# Fitting a helical minibinder to a Knr4/Smi1-like domain

A tryptophan sits among leucines, a phenylalanine and a histidine at this site on the target, a Knr4/Smi1-like domain-containing protein from Pseudomonadota. Every structure and outcome here was computed, and none came from an experiment.

Target sequence: MKQDWERLEAWLRLNEAKTLADLNSPATTTAIQDLERRLGCSLPSGYIECLKIHAGQQGKAKWLFDGNEFLSLQNVILSWATWNDLLEDGDLEGSTAQSDKGIQAVWWSRGWIPFASNGGGDFLCLDMTPASGGRSGQVIEIFHDFPARKLVAPDFNSWFSNFVGSKLG

Starting binder: NKEEKFRKIFKAVKKKIKKEVGDPEVPRLLIIKAAMFLNFQRQKGGTISRARAFRLLEQALASQ

Backbone model:
């Protein structure tokens, strides 16, 4: 985690200095505990380590994850709450998901923790409630207007390492 | 508080969509799209008023 961030920041400093300046300060342990309390789950250690280096981005520069914003702790909660409100209000009834193996066949689950977004309602999530054959903390991609729920990586560290490798490539 | 105000505005937007569109399948995806537009505007630090929420809804409907 730390070594990948050092490589990424060196690249950003040379190539996307505004994005580097857009990154938030490290999350405190207290801020992480508050986040976990509000979400009702413990987060994967790799994501916590990531947030303790940069707690998302302000979102005023080019988004770190290419077409996806690295969500701040507040924006994780806001996106998660928006989806939960839709679910609780019955607004997702009749929606049929086409989920990859190991992902629940639902449009939304309260156990999906959004950490990156394209601003249009599509998210990368940590799947804390996988279906049979899935791994807790696996990275999935979900869409607001498309039934696919896609397995992207087996865990956050694998996802982040692949992203950094592709960026620096 | 701003969170309660946002929820009230979103509820008003949902009610307007459901009333104006008679097809249950179309209102569902449109409600989801409206929720995501409003959430994104909130994330950008904007104060969401009822009038602004209805303008965002009109923009989302026009993009259909």
């Amino acid at each position: 985690m730390k070594q990948d961030w050092e490589r990424l920041e060196a690249w950003l400093r040379l190539n996307e200095a505004k994005t580097l300046a857009d990154l938030n300060s490290p999350a405190t342990t207290t801020a992480i505990q508050d986040l976990e309390r509000r979400l009702g789950c413990s987060l994967p250690s790799g994501y916590i380590e990531c947030l303790k280096i940069h707690a998302g981005q302000q979102g005023k520069a080019k988004w770190l994850f290419d077409g996806n914003e690295f969500l701040s702790l507040q924006n994780v909660i806001l996106s998660w709450a928006t989806w939960n409100d839709l679910l609780e209000d019955g607004d997702l009834e009749g929606s049929t998901a086409q989920s990859d193996k190991g992902i629940q066949a639902v449009w939304w689950s309260r156990g999906w923790i959004p950490f990156a977004s394209n601003g249009g309602g599509d998210f990368l999530c940590l799947d804390m409630t996988p279906a049979s054959g899935g791994r807790s903390g696996q990275v999935i991609e979900i869409f607001h207007d498309f039934p696919a729920r896609k397995l992207v990586a087996p865990d956050f560290n694998s996802w982040f390492s692949n992203f950094v490798g592709s960026k620096l490539g | 508080n701003k969170e309660e105000k946002f929820r009230k505005i979103f509820k008003a937007v949902k009610k307007k969509i459901k009333k104006e569109v008679g097809d249950p399948e179309v209102p569902r995806l449109l409600i989801i799209k409206a929720a995501m537009f409003l959430n994104f505007q909130r994330q950008k630090g904007g104060t969401i008023s009822r009038a602004r929420a209805f303008r965002l809804l009109e923009q989302a409907l026009a993009s259909q």

Each mutant was compared with the template, meaning the best design up to that point. All swaps were in the binder, and target residues are marked as such.

## Helix 2 and the aromatic patch

The first mutant carried tyrosine in place of Arg7, glutamate in place of Lys14 and leucine in place of Met36, and it ranked far lower. No reliable complex emerged. On helix 1, Arg7 had formed a salt bridge with target Asp85, and Lys14 had paired with target Asp89 and Asp91, which would probably repel a glutamate. On helix 2, Met36 had rested against target Trp83 and Phe123. Any of the swaps could have contributed.

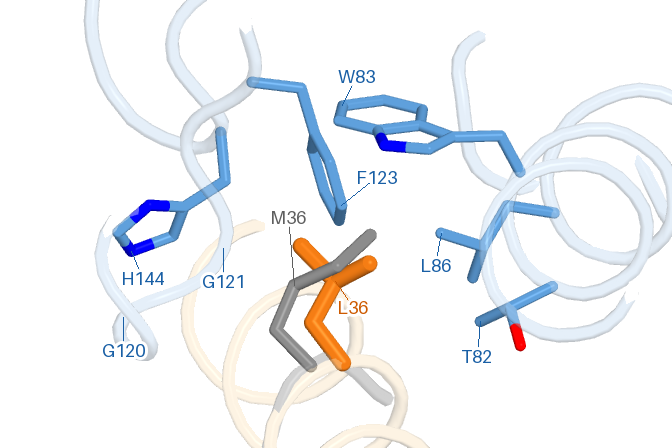
Leucine in place of Met36 near target Trp83, Phe123 and His144, with the old side chain gray, the new one orange and target residues blue. In every panel, a dashed line is a polar contact in that particular model; the text counts only contacts that most of the models share.

Lysine in place of Ile32, phenylalanine in place of Lys33 and leucine in place of Met36 gave a predicted loss. The binder settled in a different position. Ile32 had nestled among target Trp83, Leu86, Leu92 and His144, whereas Lys32 only grazed that histidine, and Phe33 and Leu36 found no lasting partner. This largely nonpolar patch may accommodate a charge poorly.

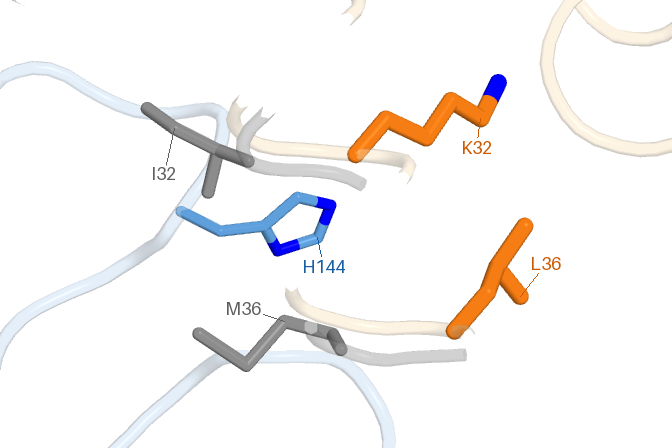
Leucine in place of Met36 and lysine in place of Ile32 near target His144, with the old binder overlaid on the new pose.

## The edge around target Leu78

With aspartate in place of Lys5 and leucine in place of Arg42, the design ranked far higher and became the template. Arg42 had lain against target Leu78 and hydrogen-bonded to its backbone and to target Thr82, while Leu42 merely brushed target Leu78. Position 5 stayed off the target. Elsewhere, Lys2 reached target Leu78, and Glu3 gained packing with target Ile77 and a salt bridge to target Arg38. Helix 1 may have seated better, though neither swap was tested alone.

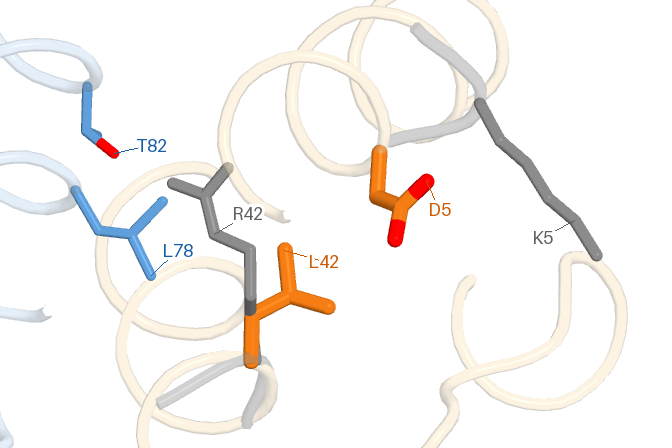
Leucine in place of Arg42 and aspartate in place of Lys5, with target Leu78 and Thr82.

Arginine in place of Lys2, lysine in place of Arg7 and tyrosine in place of Phe40 left the ranking about level, so the template stayed. Arg2 added hydrogen bonds to target Asn75 and the backbone of target Gln74, while Lys7 touched target Asp85 without the former salt bridge. Tyr40 kept the ring's packing against target Trp63 and Gly119. Small effects may have cancelled.

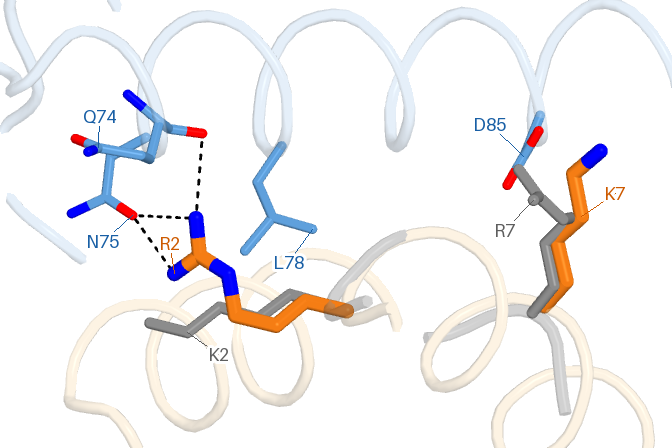
Arginine in place of Lys2 and lysine in place of Arg7, with target Gln74, Asn75, Leu78 and Asp85.

## The packing face of helix 2

A large predicted loss followed from threonine in place of Ile32, serine in place of Met36 and tryptophan in place of Leu42. The binder could not be placed with confidence. Ile32 had covered target Leu92 and His144, and Met36 had reached target Trp83 and Phe123. Short polar side chains would probably leave that surface poorly filled, and the tryptophan's bulk may also have mattered.

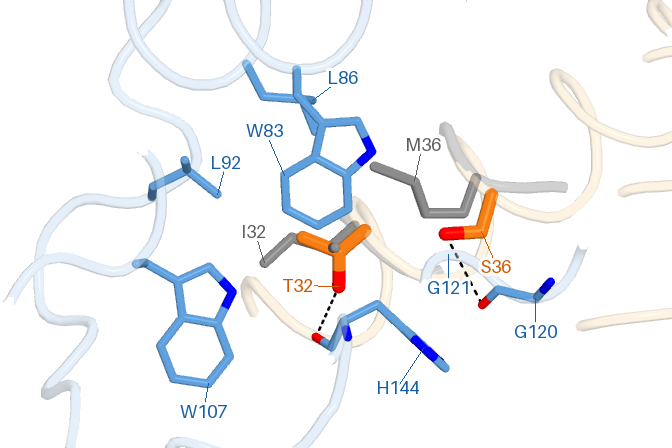
Serine in place of Met36 and threonine in place of Ile32, near target Trp83, Leu92, Trp107 and His144.

Tyrosine in place of Phe40 with glutamate in place of Gln59 made no appreciable difference in silico and was not kept. Either ring lay against target Trp63 and Gly119, suggesting room for the hydroxyl but little use for it. Position 59, on helix 3, remained outside the interface.

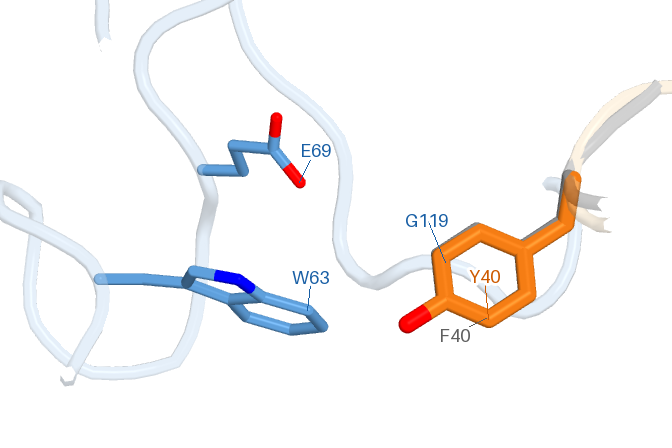
Tyrosine in place of Phe40 beside target Trp63, Glu69 and Gly119.

The mutant with arginine in place of Phe6, tryptophan in place of Arg28 and leucine in place of Phe40 badly underperformed in silico. Its placement was too uncertain to read contacts from. In the template, Phe6 met target Thr82, Arg28 hydrogen-bonded to the backbone of target Glu93, and Phe40 leaned on target Trp63. Disturbing such widely spaced supports together may have unseated the binder.

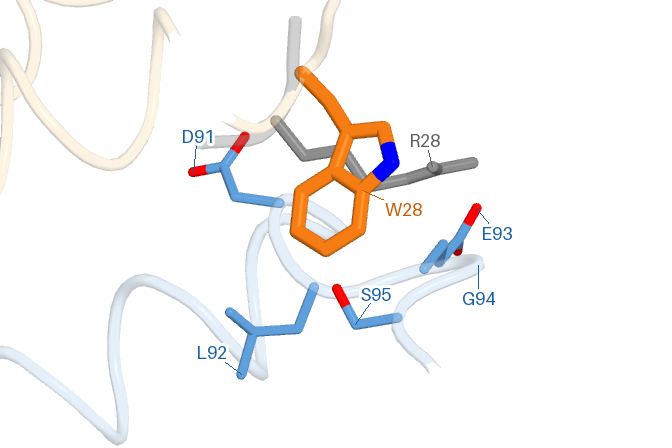
Tryptophan in place of Arg28 by the target loop from Asp91 to Ser95, with the mutant overlaid on the earlier pose.

Serine in place of Lys2, leucine in place of Phe10 and tryptophan in place of Met36 were predicted to diminish binding sharply. Trp36 spread further than methionine, adding target Ser79, Thr82, Leu86 and Gly120. However, position 2 let go of target Gln74 and Leu78, and position 10 of target Leu86. The big ring may have crowded the site, or simply failed to offset the losses on helix 1.

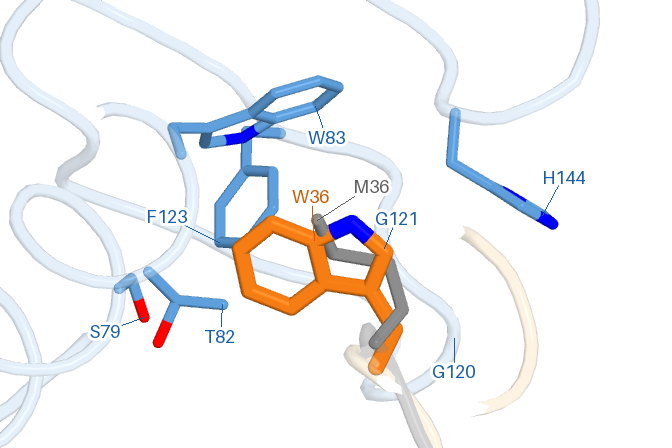
Tryptophan in place of Met36 among target Ser79, Thr82, Trp83, Phe123 and His144.

## Target Thr82 and the flanking contacts

Tyrosine in place of Arg7 together with leucine in place of Asn39 ranked far lower. Leu39 traded a hydrogen bond to target Thr82 for packing across target Leu78, Ser79 and Thr82. Tyr7 touched target Ala81 and gave up the salt bridge to target Asp85. Lys11 and Lys14 picked up that aspartate while Lys2 and Glu3 left target Leu78, which suggests that helix 1 had shifted.

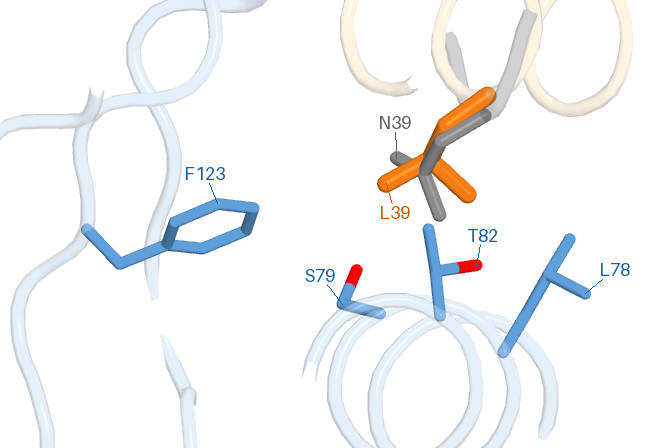
Leucine in place of Asn39 with target Leu78, Ser79, Thr82 and Phe123.

Threonine in place of Glu3 and histidine in place of Arg28 produced a predicted loss. His28 preserved the hydrogen bond to the backbone of target Glu93, but Thr3 lost target Ile77 and the salt bridge to target Arg38. The missing charge pair is one possible cause.

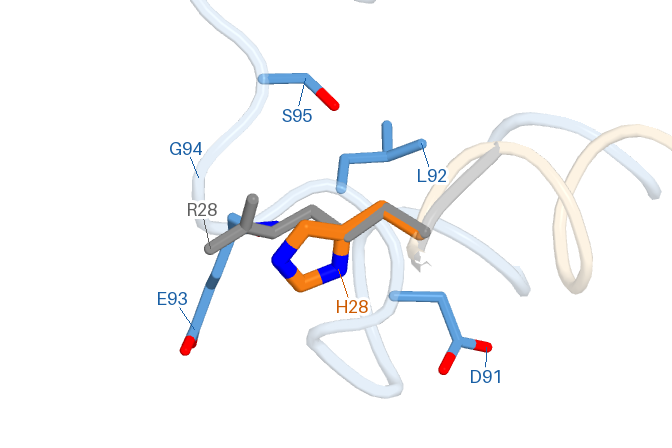
Histidine in place of Arg28 beside target Glu93, Gly94 and their loop neighbors.

Tryptophan in place of Glu3, paired with methionine in place of Leu42, underperformed in silico. Met42 skimmed target Leu78 much as leucine had. Trp3 retained only target Ala81, so its larger surface apparently could not replace glutamate's charge pairing and packing.

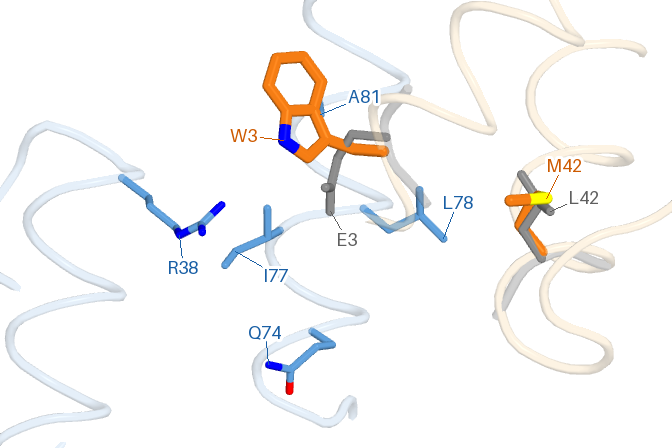
Tryptophan in place of Glu3 and methionine in place of Leu42, with target Arg38, Ile77, Leu78 and Ala81.

Serine in place of Phe6 and leucine in place of Asn39 brought a large predicted loss. Leu39 again spanned target Leu78, Ser79 and Thr82, but the small Ser6 no longer reached that threonine. Lys2 also lost target Leu78 and Glu3 lost target Ala81, so removing the ring may have loosened helix 1.

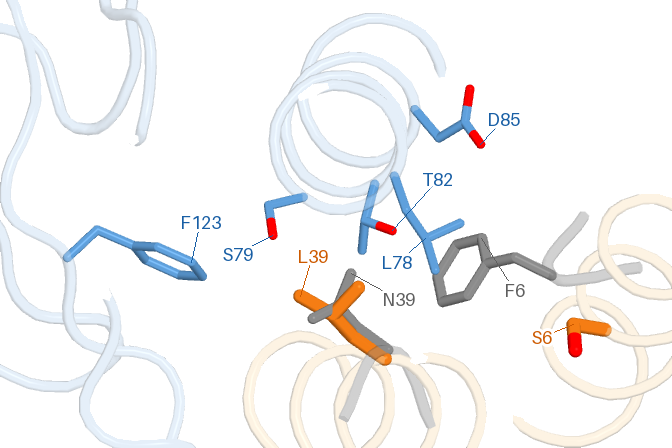
Leucine in place of Asn39 and serine in place of Phe6, near target Leu78, Thr82 and Asp85.

Alanine in place of Pro27, leucine in place of Asn39 and glutamine in place of Glu58 ranked higher, and all were carried forward. Leu39 packed as in the earlier mutants, and positions 27 and 58 had no persistent target partners. Ile32 gained target Trp83 and Trp107, although Glu3 lost its salt bridge. Alanine may have favored the start of helix 2. Leucine was evidently acceptable at 39, which suggests that its earlier losses depended on the accompanying swaps.

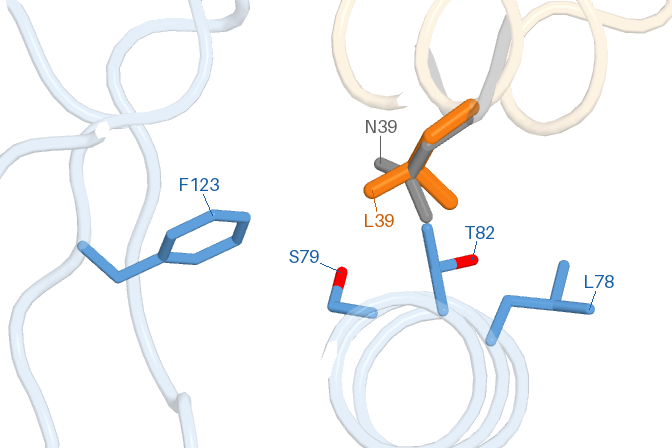
Leucine in place of Asn39 alongside target Leu78, Ser79, Thr82 and Phe123.

## The surface around target Leu86

Glycine in place of Lys18 and glutamate in place of Ala35 were predicted to diminish binding greatly. Ala35 had sat against target Leu86, and glutamate brought bulk and charge to that nonpolar side chain while also reaching target Thr82. Phe10 lost target Leu86, and Lys14 lost its salt bridge to target Asp89. Gly18 gave up a faint contact with target Asp91 and may also have destabilized helix 1.

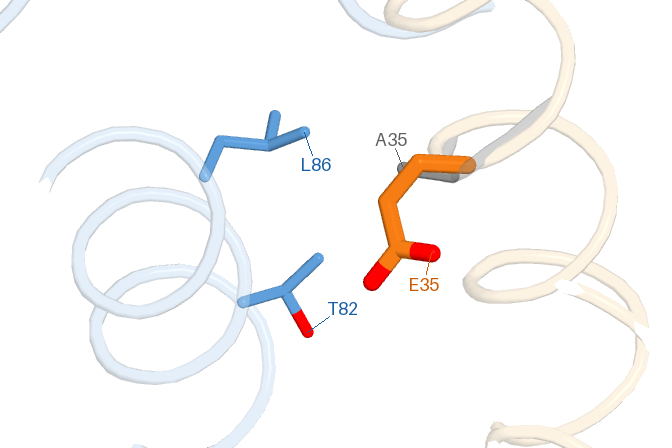
Glutamate in place of Ala35 next to target Thr82 and Leu86.

## The end of helix 2 and the scaffold behind it

The mutant with asparagine in place of Gln41, glutamate in place of Gln59 and leucine in place of Gln64 ranked lower. None of these positions engaged the target consistently before or after, and Arg28 even gained a hydrogen bond to target Ser95. The contacts did not explain the loss.

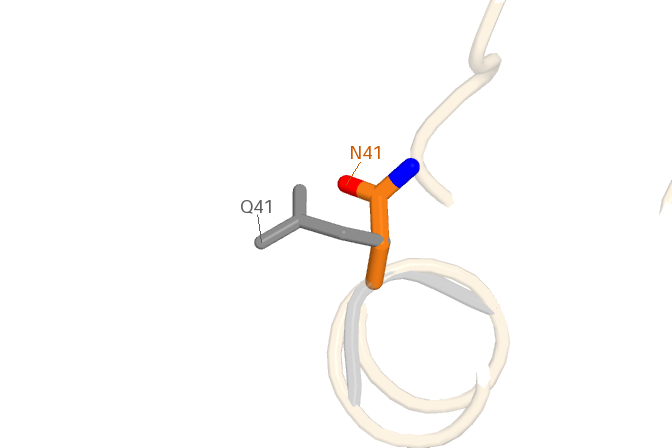
Asparagine in place of Gln41, with no target residue near enough to draw.

Tyrosine in place of Phe40, isoleucine in place of Gly46 and phenylalanine in place of Leu56 outperformed the template in silico and formed the new one. Tyr40 kept target Trp63 and Gly119, the other new residues stayed off the target, and Arg7 lost its salt bridge to target Asp85. These contacts offered no clear reason for a gain. Earlier Tyr40 mutants had ranked level, so an effect of the loop or helix 3 on the fold is plausible but unproven.

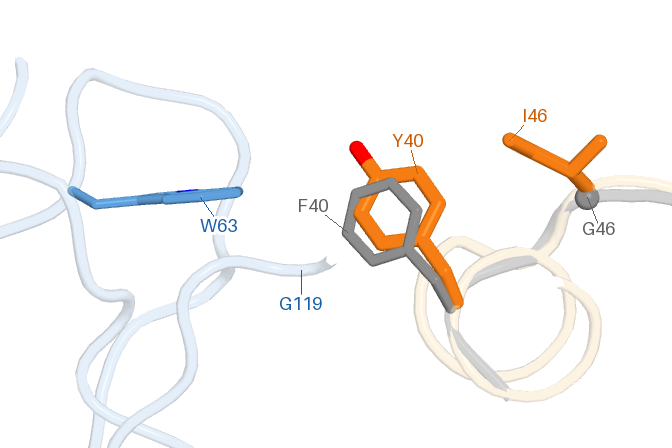
Tyrosine in place of Phe40 and isoleucine in place of Gly46, with target Trp63 and Gly119.

Isoleucine in place of each of Phe6, Leu39 and Gln43 led to a large predicted loss. Ile39 kept leucine's partners, and Ile6 lost only a light touch on target Thr82. Gln43 had hydrogen-bonded to target Ser79 and the backbone of target Asn75, whereas Ile43 could only rest against that asparagine. Losing those bonds is a likely contributor, though it was not isolated.

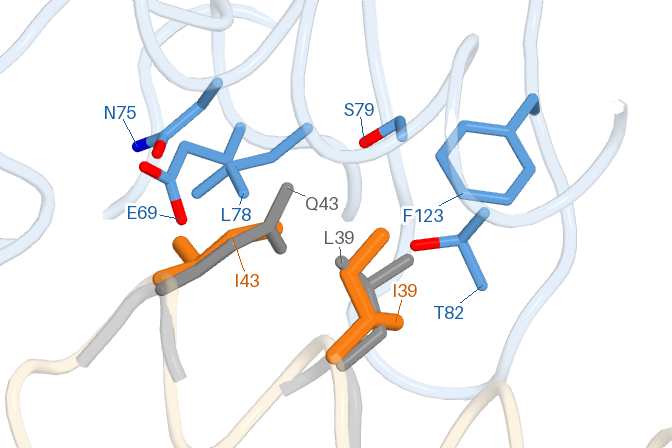
Isoleucine in place of both Leu39 and Gln43, near target Asn75, Leu78, Ser79 and Thr82.

## The whole interface

The best design carried Asp5, Ala27, Leu39, Tyr40, Leu42, Ile46, Phe56 and Gln58. It ranked far higher than the start, and its interface was predicted with confidence.

Final binder: NKEEDFRKIFKAVKKKIKKEVGDPEVARLLIIKAAMFLLYQLQKGITISRARAFRFLQQALASQ

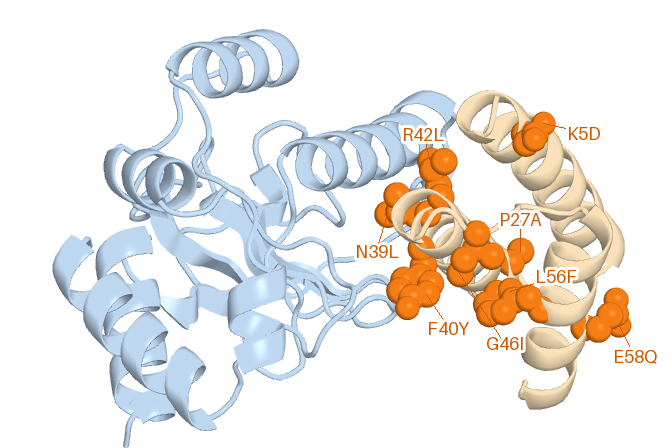
The final complex, with the target pale blue, the binder pale orange and side chains that differ from the start as orange spheres.

The predictions favored a nonpolar face on helix 2. Ile32 and Met36 covered the patch around target Trp83 and His144, and a small Ala35 shared target Leu86 with Phe10 from helix 1. Leucines at 39 and 42 met target Leu78, and either phenylalanine or tyrosine at 40 suited target Trp63.

Around that face, the favored designs kept long polar side chains: Lys14 for target Asp89 and Asp91, Arg28 for the backbone of target Glu93, Lys33 for target His144 and Asp145, Gln43 for target Asn75 and Ser79, and the never-varied Lys44 for target Glu69.

Because swaps came in groups, the warnings are inferences. The predictions argued against charged or small polar residues at 32, 35 and 36, an acid at 14, a nonpolar residue at 43, and giving up the rings at 6 and 10.